# Tuning a minibinder against a Bacillales luciferase-like protein

The starting design was a helical minibinder of 94 residues that rested mainly through its first and third helices on the target, a luciferase-like domain-containing protein from Bacillales.

Target sequence: MKLSILDQSPISEGFTAKDALTQSLHLVKEAEKLGYCRYWFAEHHNTSGLASTAPEILMAHAASHTERIKVGSGGVLLPQYSPLKVAETFRTLETLFPNRIDLGIGRSPGGSAETRLALTDGLRKSMNEFPRQLKNLRGYLSSGLPEDHAFSGVQAMPDPLSSSPDLWLLGISHRGARVAAEHGMAFTYGHFINPVGGKKAMEDYREQFQPVGNLKEPKTNFCIFAVCAESQEKAEYLASSQDAWLLQVESGGDTRIIPPDQARKITFNEDQKNKIRMNRKRMLIGTPERIKEDLLRIADDYQTDEALILTNIYDFKEKRESYRLLAEAFQTGSSRLESN

Starting binder: MSFDELYLIFLAAVFENIDQMMDEGDEKLDEVNQEPYGVINSVQEAFSLKNKGLSTEELADKVLEVLQEKSGVGSLISVEELYDEVMKLIKEEQ

Modelled complex:
């Protein structure tokens, strides 16, 4: 089984955005040495505790300091942008770092209505434009748009490319899976958002896959929260920060990660306790052996061999240790981590 | 069906409904926060512990009432379509 990372570049309370981005670079280099396959940067806006606002810039930075690990977006909020501009950004990345670029695309609009309107500089853009945007993006990343298209005379640059970015659609439903299959894209199932229906989504994707682009066969992975430590007790201690973080993210509050000792002192009301319990359904918290068992079970259900790990641990040393323990657990078992 | 299992089924059904509205070009979708963490919060708010003792069908009805009353997810969703999807998923669990 292959392991990969989805990094939101979270800012720990008492630290800066520069600290968070510096930590992300250290982590990508360490992940490459540990045999992680991919390192994806999320895209977030208008929130105090997540430093990853421009995944393509972070990709260039990470790729220039690594040799083999694939770097990607997890995912670009395509509904908010021009398909041409996204295509040219990723053509530039592919030119600089051939065969190392994943273009992960999110179908969700990203953020509040106000944030979305600000991103488009006041232009209202409907989510029902997503199929058209995706089709145009694919054309711009390949041989161009159809002759009868309004923009058929527009060529995305730089051109020619000797290789292409790998296209991934991140989805949380079997309808998202159908979109990925229809467009011949790789598919990431967001288990960290929706822990139910991933098996059916993966089945629908494989059954409906159309090889209309560079990808000739179905390709999948899934994304899940995880907190790994040497003991269950320590994993639960570290995970208290992620519990508090999710309550804030989901309610629109302060998204900085607080220390575990501070998180454990919070007196949660009954509704908050209920939300924490529900949120734990989207996480794996425990020892390397326990998490490996659960990852292999989910991967078998999804008929896939790659997991993207998302981890919100306050202390960077403990965060690195979580990823190290996970990598080692797969190197000593029946599965082996692969770089590519 | 447990309280938590019904929650997960509702969450999945709500995401399916939102994606269906995207596919159909429903303009109501633009009026609400569709960000996944925001959607999770809305569904969680509908699952009050006060209702934990209700039967599966009674709890499902209460959750639908709350989702309809709140802006966002409830205003997007055809009550009949969401109910049918939830009841379909409940049967598949059995």

Along helix 1, the binder's Y7, L8, A12 and F15 covered a largely nonpolar target surface that included M278, V196, I172 and I193. The helix then turned acidic, with E16, D19 and D23 facing the region around target H174, R175 and R107. On helix 3, binder Y37 and I40 also leaned on target I193, while Q44 and E45 reached target K275.

All structures and binding effects described here were computed, and none was measured. Each step was compared with the parent, meaning the best design up to that point, and every swap was made in the binder.

## 1. M to I at position 22

Swapping M to I at position 22 was computed to be favorable, and the variant became the parent. Both side chains lay against target R107 and M127, so the shorter, branched isoleucine may have filled the same spot with less flexibility to lose. Nearby, binder D19 traded a backbone hydrogen bond to target R107 for a salt bridge, while binder F3 lost touch with target M278.

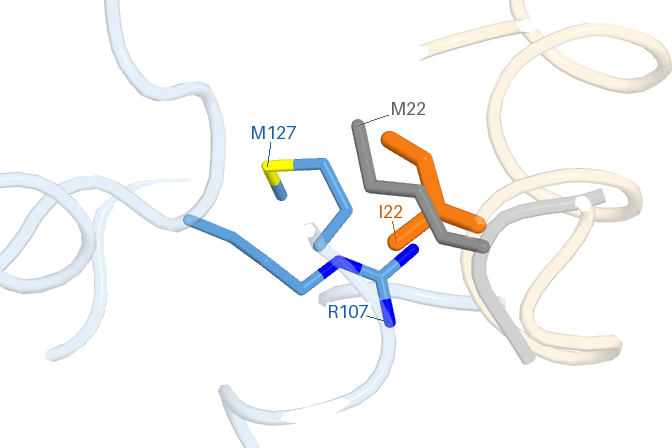
M to I at position 22, with the old side chain in gray, the new one in orange and target R107 and M127 in blue. These views use one predicted model apiece and draw its polar contacts as dashes; only those that persist from model to model count as bonds in the text.

## 2. I to F at position 40

I to F at position 40 was computed to be strongly unfavorable. The isoleucine had nestled against target I193 and E250, and the variant could not be placed reliably on the target. An aromatic ring was probably too bulky for that space, and I40 stayed.

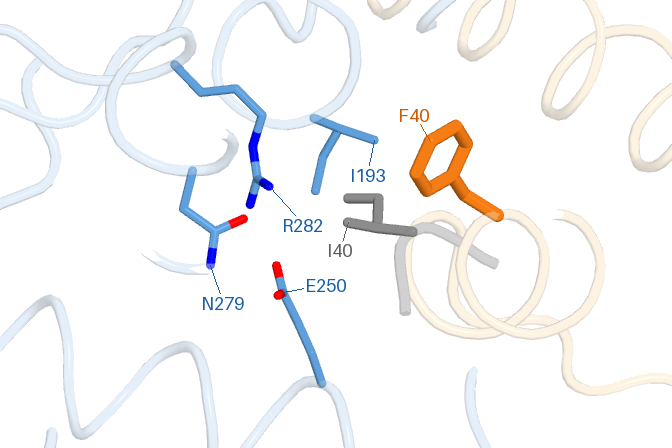
I to F at position 40, overlaid on the parent's pose, with target I193, E250, N279 and R282.

## 3. I to K at position 22

The computed effect of I to K at position 22 was very unfavorable. No dependable binding arrangement emerged, so the explanation is an inference: lysine would bring a positive charge up to target R107 and M127, where methionine and isoleucine had offered a nonpolar surface. The parent kept I22.

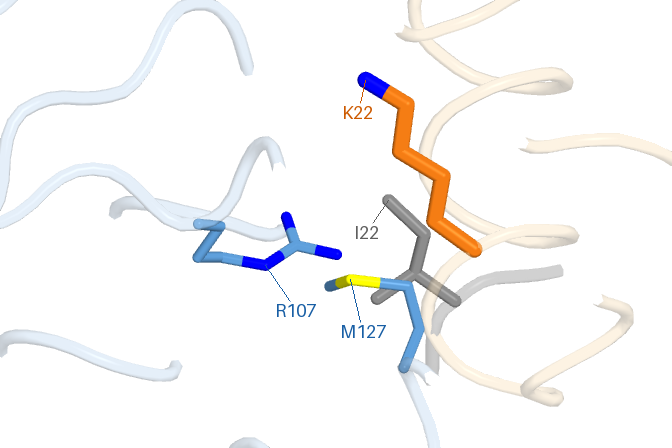
I to K at position 22, beside target R107 and M127.

## 4. N to D at position 33 and N to G at position 41

Together, N to D at position 33 and N to G at position 41 were computed to be favorable, and both were carried forward. Binder N33 had only grazed target G111 and S112, whereas D33 settled against S112 and hydrogen-bonded to the backbone of A113. Binder G41 gave up the asparagine's hydrogen bond to target K275 and most of its contact with E250. Meanwhile, binder Y37 gained contact with target F225 and a hydrogen bond to target Q8. Aspartate is a good partner for backbone amides, but neither swap was tested alone, so the credit belongs to the pair.

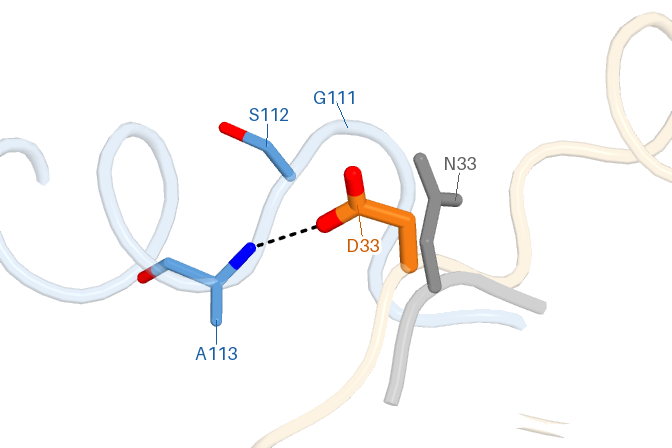
N to D at position 33, with target G111, S112 and A113.

## 5. Q to L at position 44 and V to K at position 79

Combining Q to L at position 44 with V to K at position 79 was computed to be highly unfavorable, and neither was kept. Binder Q44 had rested on target K275 and hydrogen-bonded to N279, while V79, on helix 5, had no lasting target contact. The variant had no trustworthy placement. Leucine's inability to make that hydrogen bond was a plausible cause, though this step could not separate the swaps.

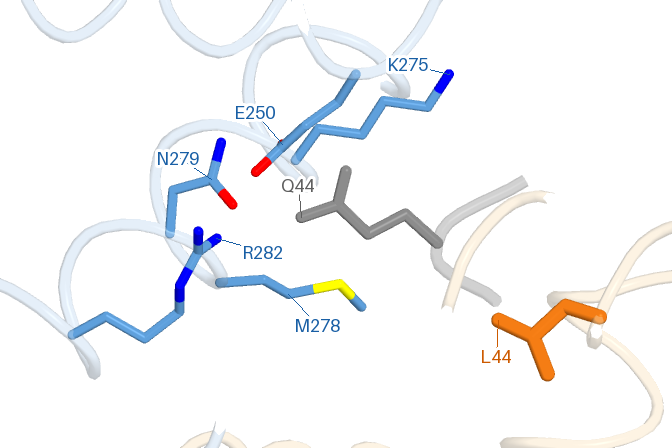
Q to L at position 44, superimposed on the parent's pose, near target K275, M278 and N279.

## 6. Q to Y at position 34 and Q to L at position 44

Q to Y at position 34, paired with Q to L at position 44, was also computed to be strongly unfavorable. In the parent, loop residue Q34 lay against target P109, but the variant's position was too uncertain for new contacts to be read. The pair was dropped, and suspicion fell on L44, the swap shared with step 5.

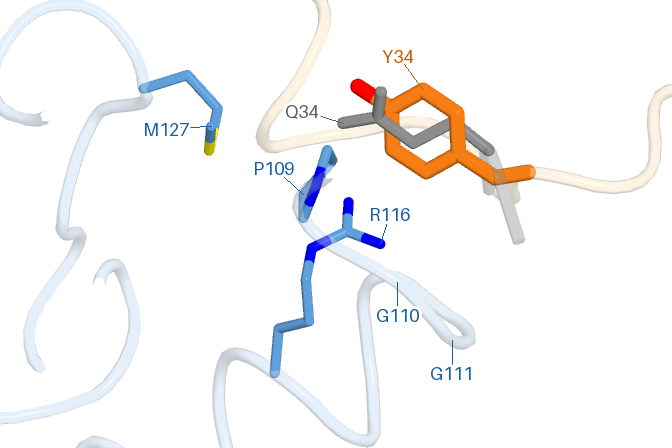
Q to Y at position 34, with target P109, G110, G111, R116 and M127.

## 7. V to K at position 79

On its own, V to K at position 79 was computed to be roughly neutral, leaving the parent unchanged. Neither side chain held a steady contact with the target. This made L44 the likelier source of the loss in step 5.

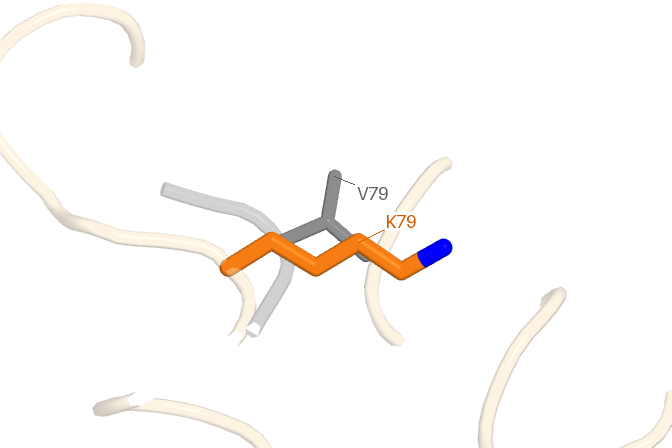
V to K at position 79, with no target residue near enough to be drawn.

## 8. K to R at position 70

K to R at position 70 made essentially no computed difference and was not adopted. The lysine, on helix 4, had no persistent target partner, while the longer arginine reached the backbone of target E250 with a hydrogen bond. Such a peripheral bond may do little more than replace one with water.

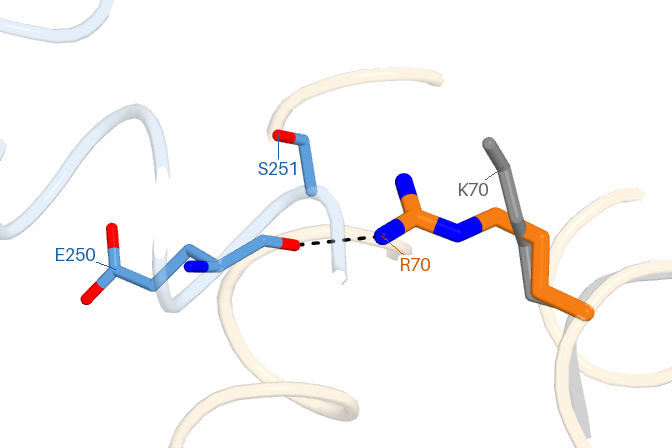
K to R at position 70, near target E250 and S251.

## 9. F to D at position 15

A large unfavorable effect was computed for F to D at position 15, so F15 remained. Its ring had covered target I172, I193 and N194. The aspartate still touched I172 and formed a hydrogen bond to N194, but it no longer reached I193, and binder E27 lost its hydrogen bond to target N128. The new bond apparently could not pay for putting a small, charged group on a hydrophobic patch.

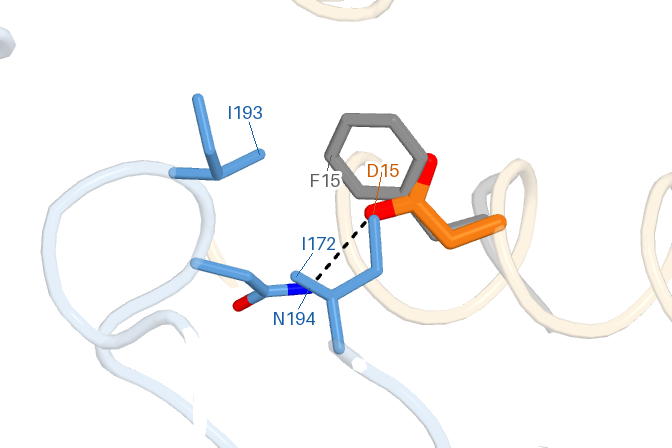
F to D at position 15, against target I172, I193 and N194.

## 10. Y to A at position 37

Y to A at position 37 was computed to be about neutral, and the parent retained its tyrosine. That side chain had touched target I193, F225, W245, L246, V249 and E250 and hydrogen-bonded to target Q8. Alanine reached only V249 and E250, although binder E35 gained a hydrogen bond to the backbone of target G111. The contacts did not explain why losing so much packing cost so little.

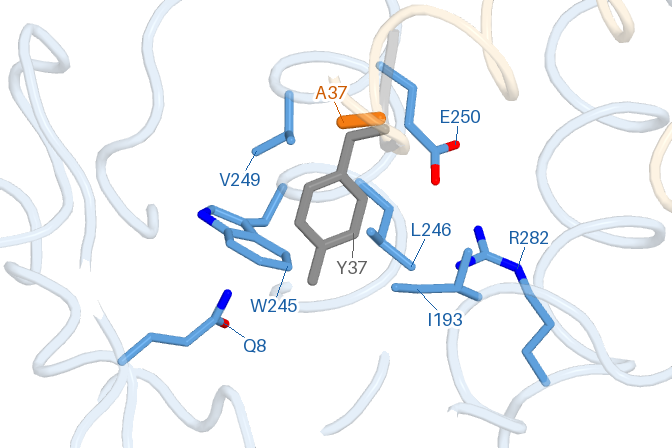
Y to A at position 37, among target Q8, I193, W245, L246, V249 and E250.

## 11. D to E at position 23

The swap of D to E at position 23 was computed to be sharply unfavorable and was discarded. Aspartate had formed salt bridges with target R107 and R175. Glutamate paired with R175 and R178 instead, and the binder also lost contacts with target N128, N274 and R282. Since the charge was unchanged, the extra length probably carried the carboxylate away from a well-matched position between R107 and R175.

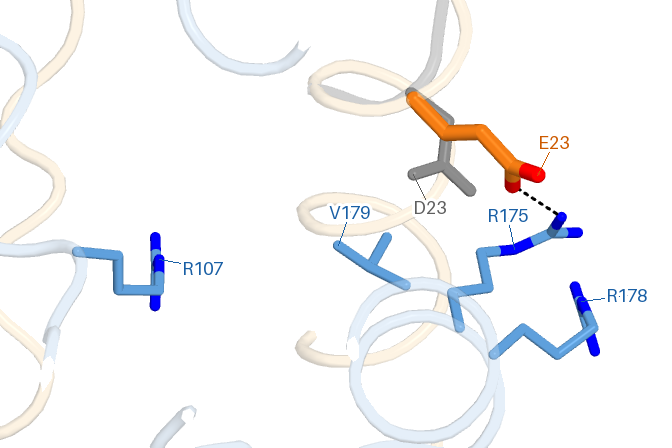
D to E at position 23, with target R107, R175, R178 and V179.

## 12. E to Q at position 16

For E to Q at position 16, the computed result was heavily unfavorable, and E16 stayed. The glutamate had made a hydrogen bond to target H174 and a salt bridge to R175, whereas the variant found no convincing fit. Glutamine has nearly the same shape and can still form hydrogen bonds, which suggests that the negative charge was what mattered.

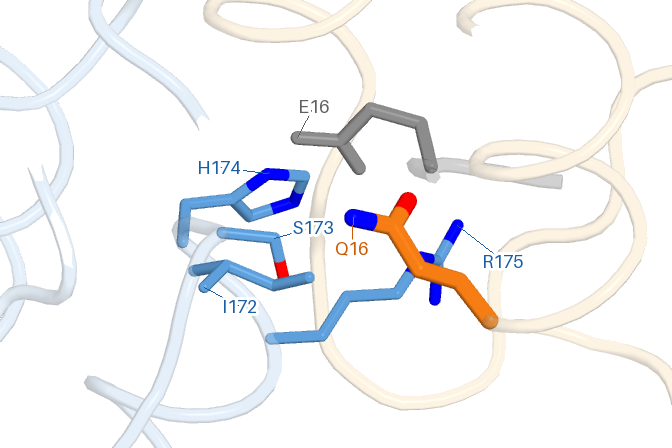
E to Q at position 16, laid over the parent's pose, with target I172, S173, H174 and R175.

## 13. G to Y at position 38

G to Y at position 38 was computed to leave the design about level with the parent and was not retained. Glycine had just brushed target E250. The tyrosine lay against target G252, while neighboring binder Y37 lost its hydrogen bond to target Q8. There seemed to be room for a ring here, but little to gain from one.

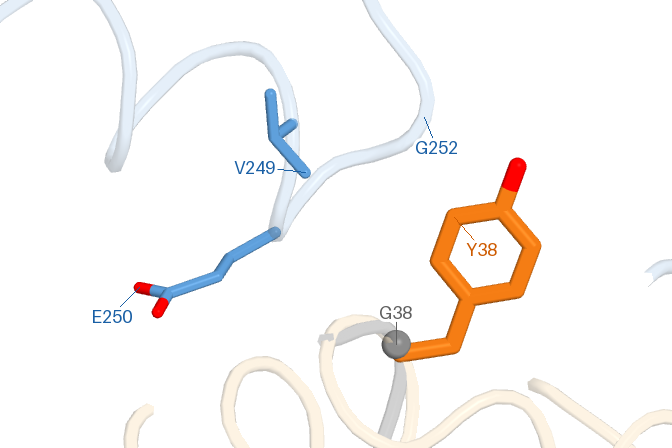
G to Y at position 38, beside target V249, E250 and G252.

## 14. Q to L at position 44 and K to R at position 70

Q to L at position 44 together with K to R at position 70 was computed to be very unfavorable, so the parent stood. Binder L44 touched target K275 and M278 but lacked the hydrogen bond to N279, and R70 had no stable target contact. Hydrogen bonds to target S126, N128 and N274 also disappeared. Because R70 alone had been neutral, the leucine was the probable cause.

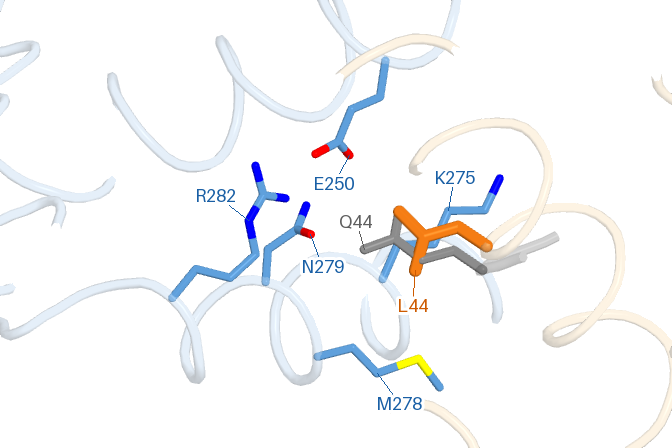
Q to L at position 44, with target E250, K275, M278, N279 and R282.

## 15. Y to M at position 7 and A to L at position 12

Y to M at position 7 and A to L at position 12 were jointly computed to be strongly unfavorable, and both were set aside. Binder Y7 had leaned on target M278 and A12 on target V196, but the variant could not be positioned with confidence. Leucine may have crowded a close approach, or the aromatic ring may have been missed; the step could not tell these apart.

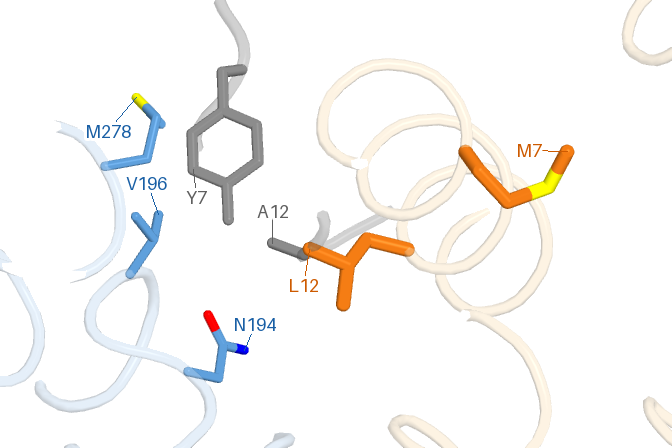
A to L at position 12 and Y to M at position 7, with target N194, V196 and M278.

## 16. Q to Y at position 34

By itself, Q to Y at position 34 was computed to be favorable and was carried forward. Like the glutamine, the tyrosine rested on target P109, and elsewhere binder Y37 lost its hydrogen bond to target Q8. Aromatic rings often stack well on proline, which could explain a gain without a new partner. The result also suggested that L44 had masked a useful swap in step 6.

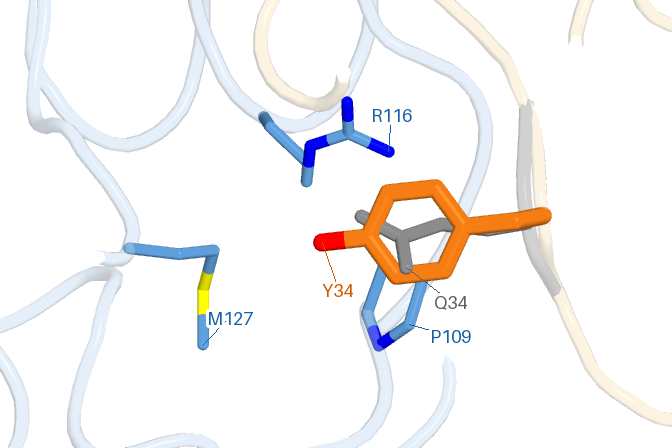
Q to Y at position 34, near target P109, R116 and M127.

## The resulting design and what the target wants

The best design came from step 16 and carried I22, D33, Y34 and G41. Relative to the start, these swaps together were computed to be strongly favorable, and the interface was predicted with confidence.

Final binder: MSFDELYLIFLAAVFENIDQMIDEGDEKLDEVDYEPYGVIGSVQEAFSLKNKGLSTEELADKVLEVLQEKSGVGSLISVEELYDEVMKLIKEEQ

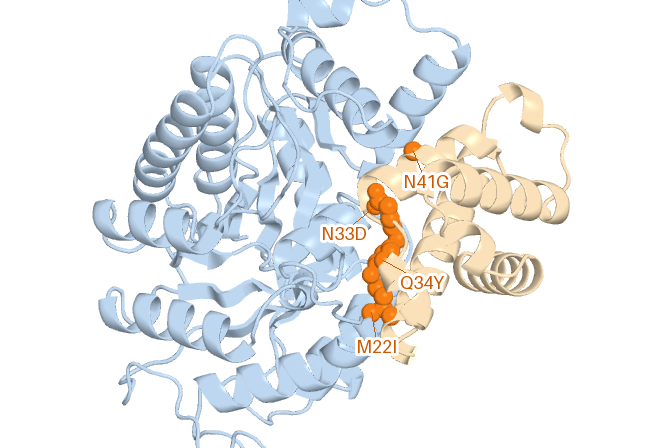
The final complex, with the target in pale blue, the binder in pale orange and side chains that differ from the start as orange spheres.

The predictions favored a binder whose first helix matched both the nonpolar and the basic parts of the site. That meant a large hydrophobic side chain at position 15 over target I172 and I193, and isoleucine at 22 against target R107 and M127. It also meant a negative charge at 16 for target R175, and the short aspartate at 23 between target R107 and R175.

Further along the binder, they favored tyrosine at 34 on target P109, an aliphatic side chain at 40 and, by inference from paired swaps, a glutamine at 44 able to hydrogen-bond to target N279. D33 with G41 was supported only as a pair, as was keeping Y7 with A12. Positions 37, 38, 70 and 79 tolerated the single swaps tried without a predicted gain.

The changes the predictions argued against were charge at binder positions 15 and 22, a neutral amide at 16, extra length at 23, an aromatic ring at 40 and, most likely, leucine at 44.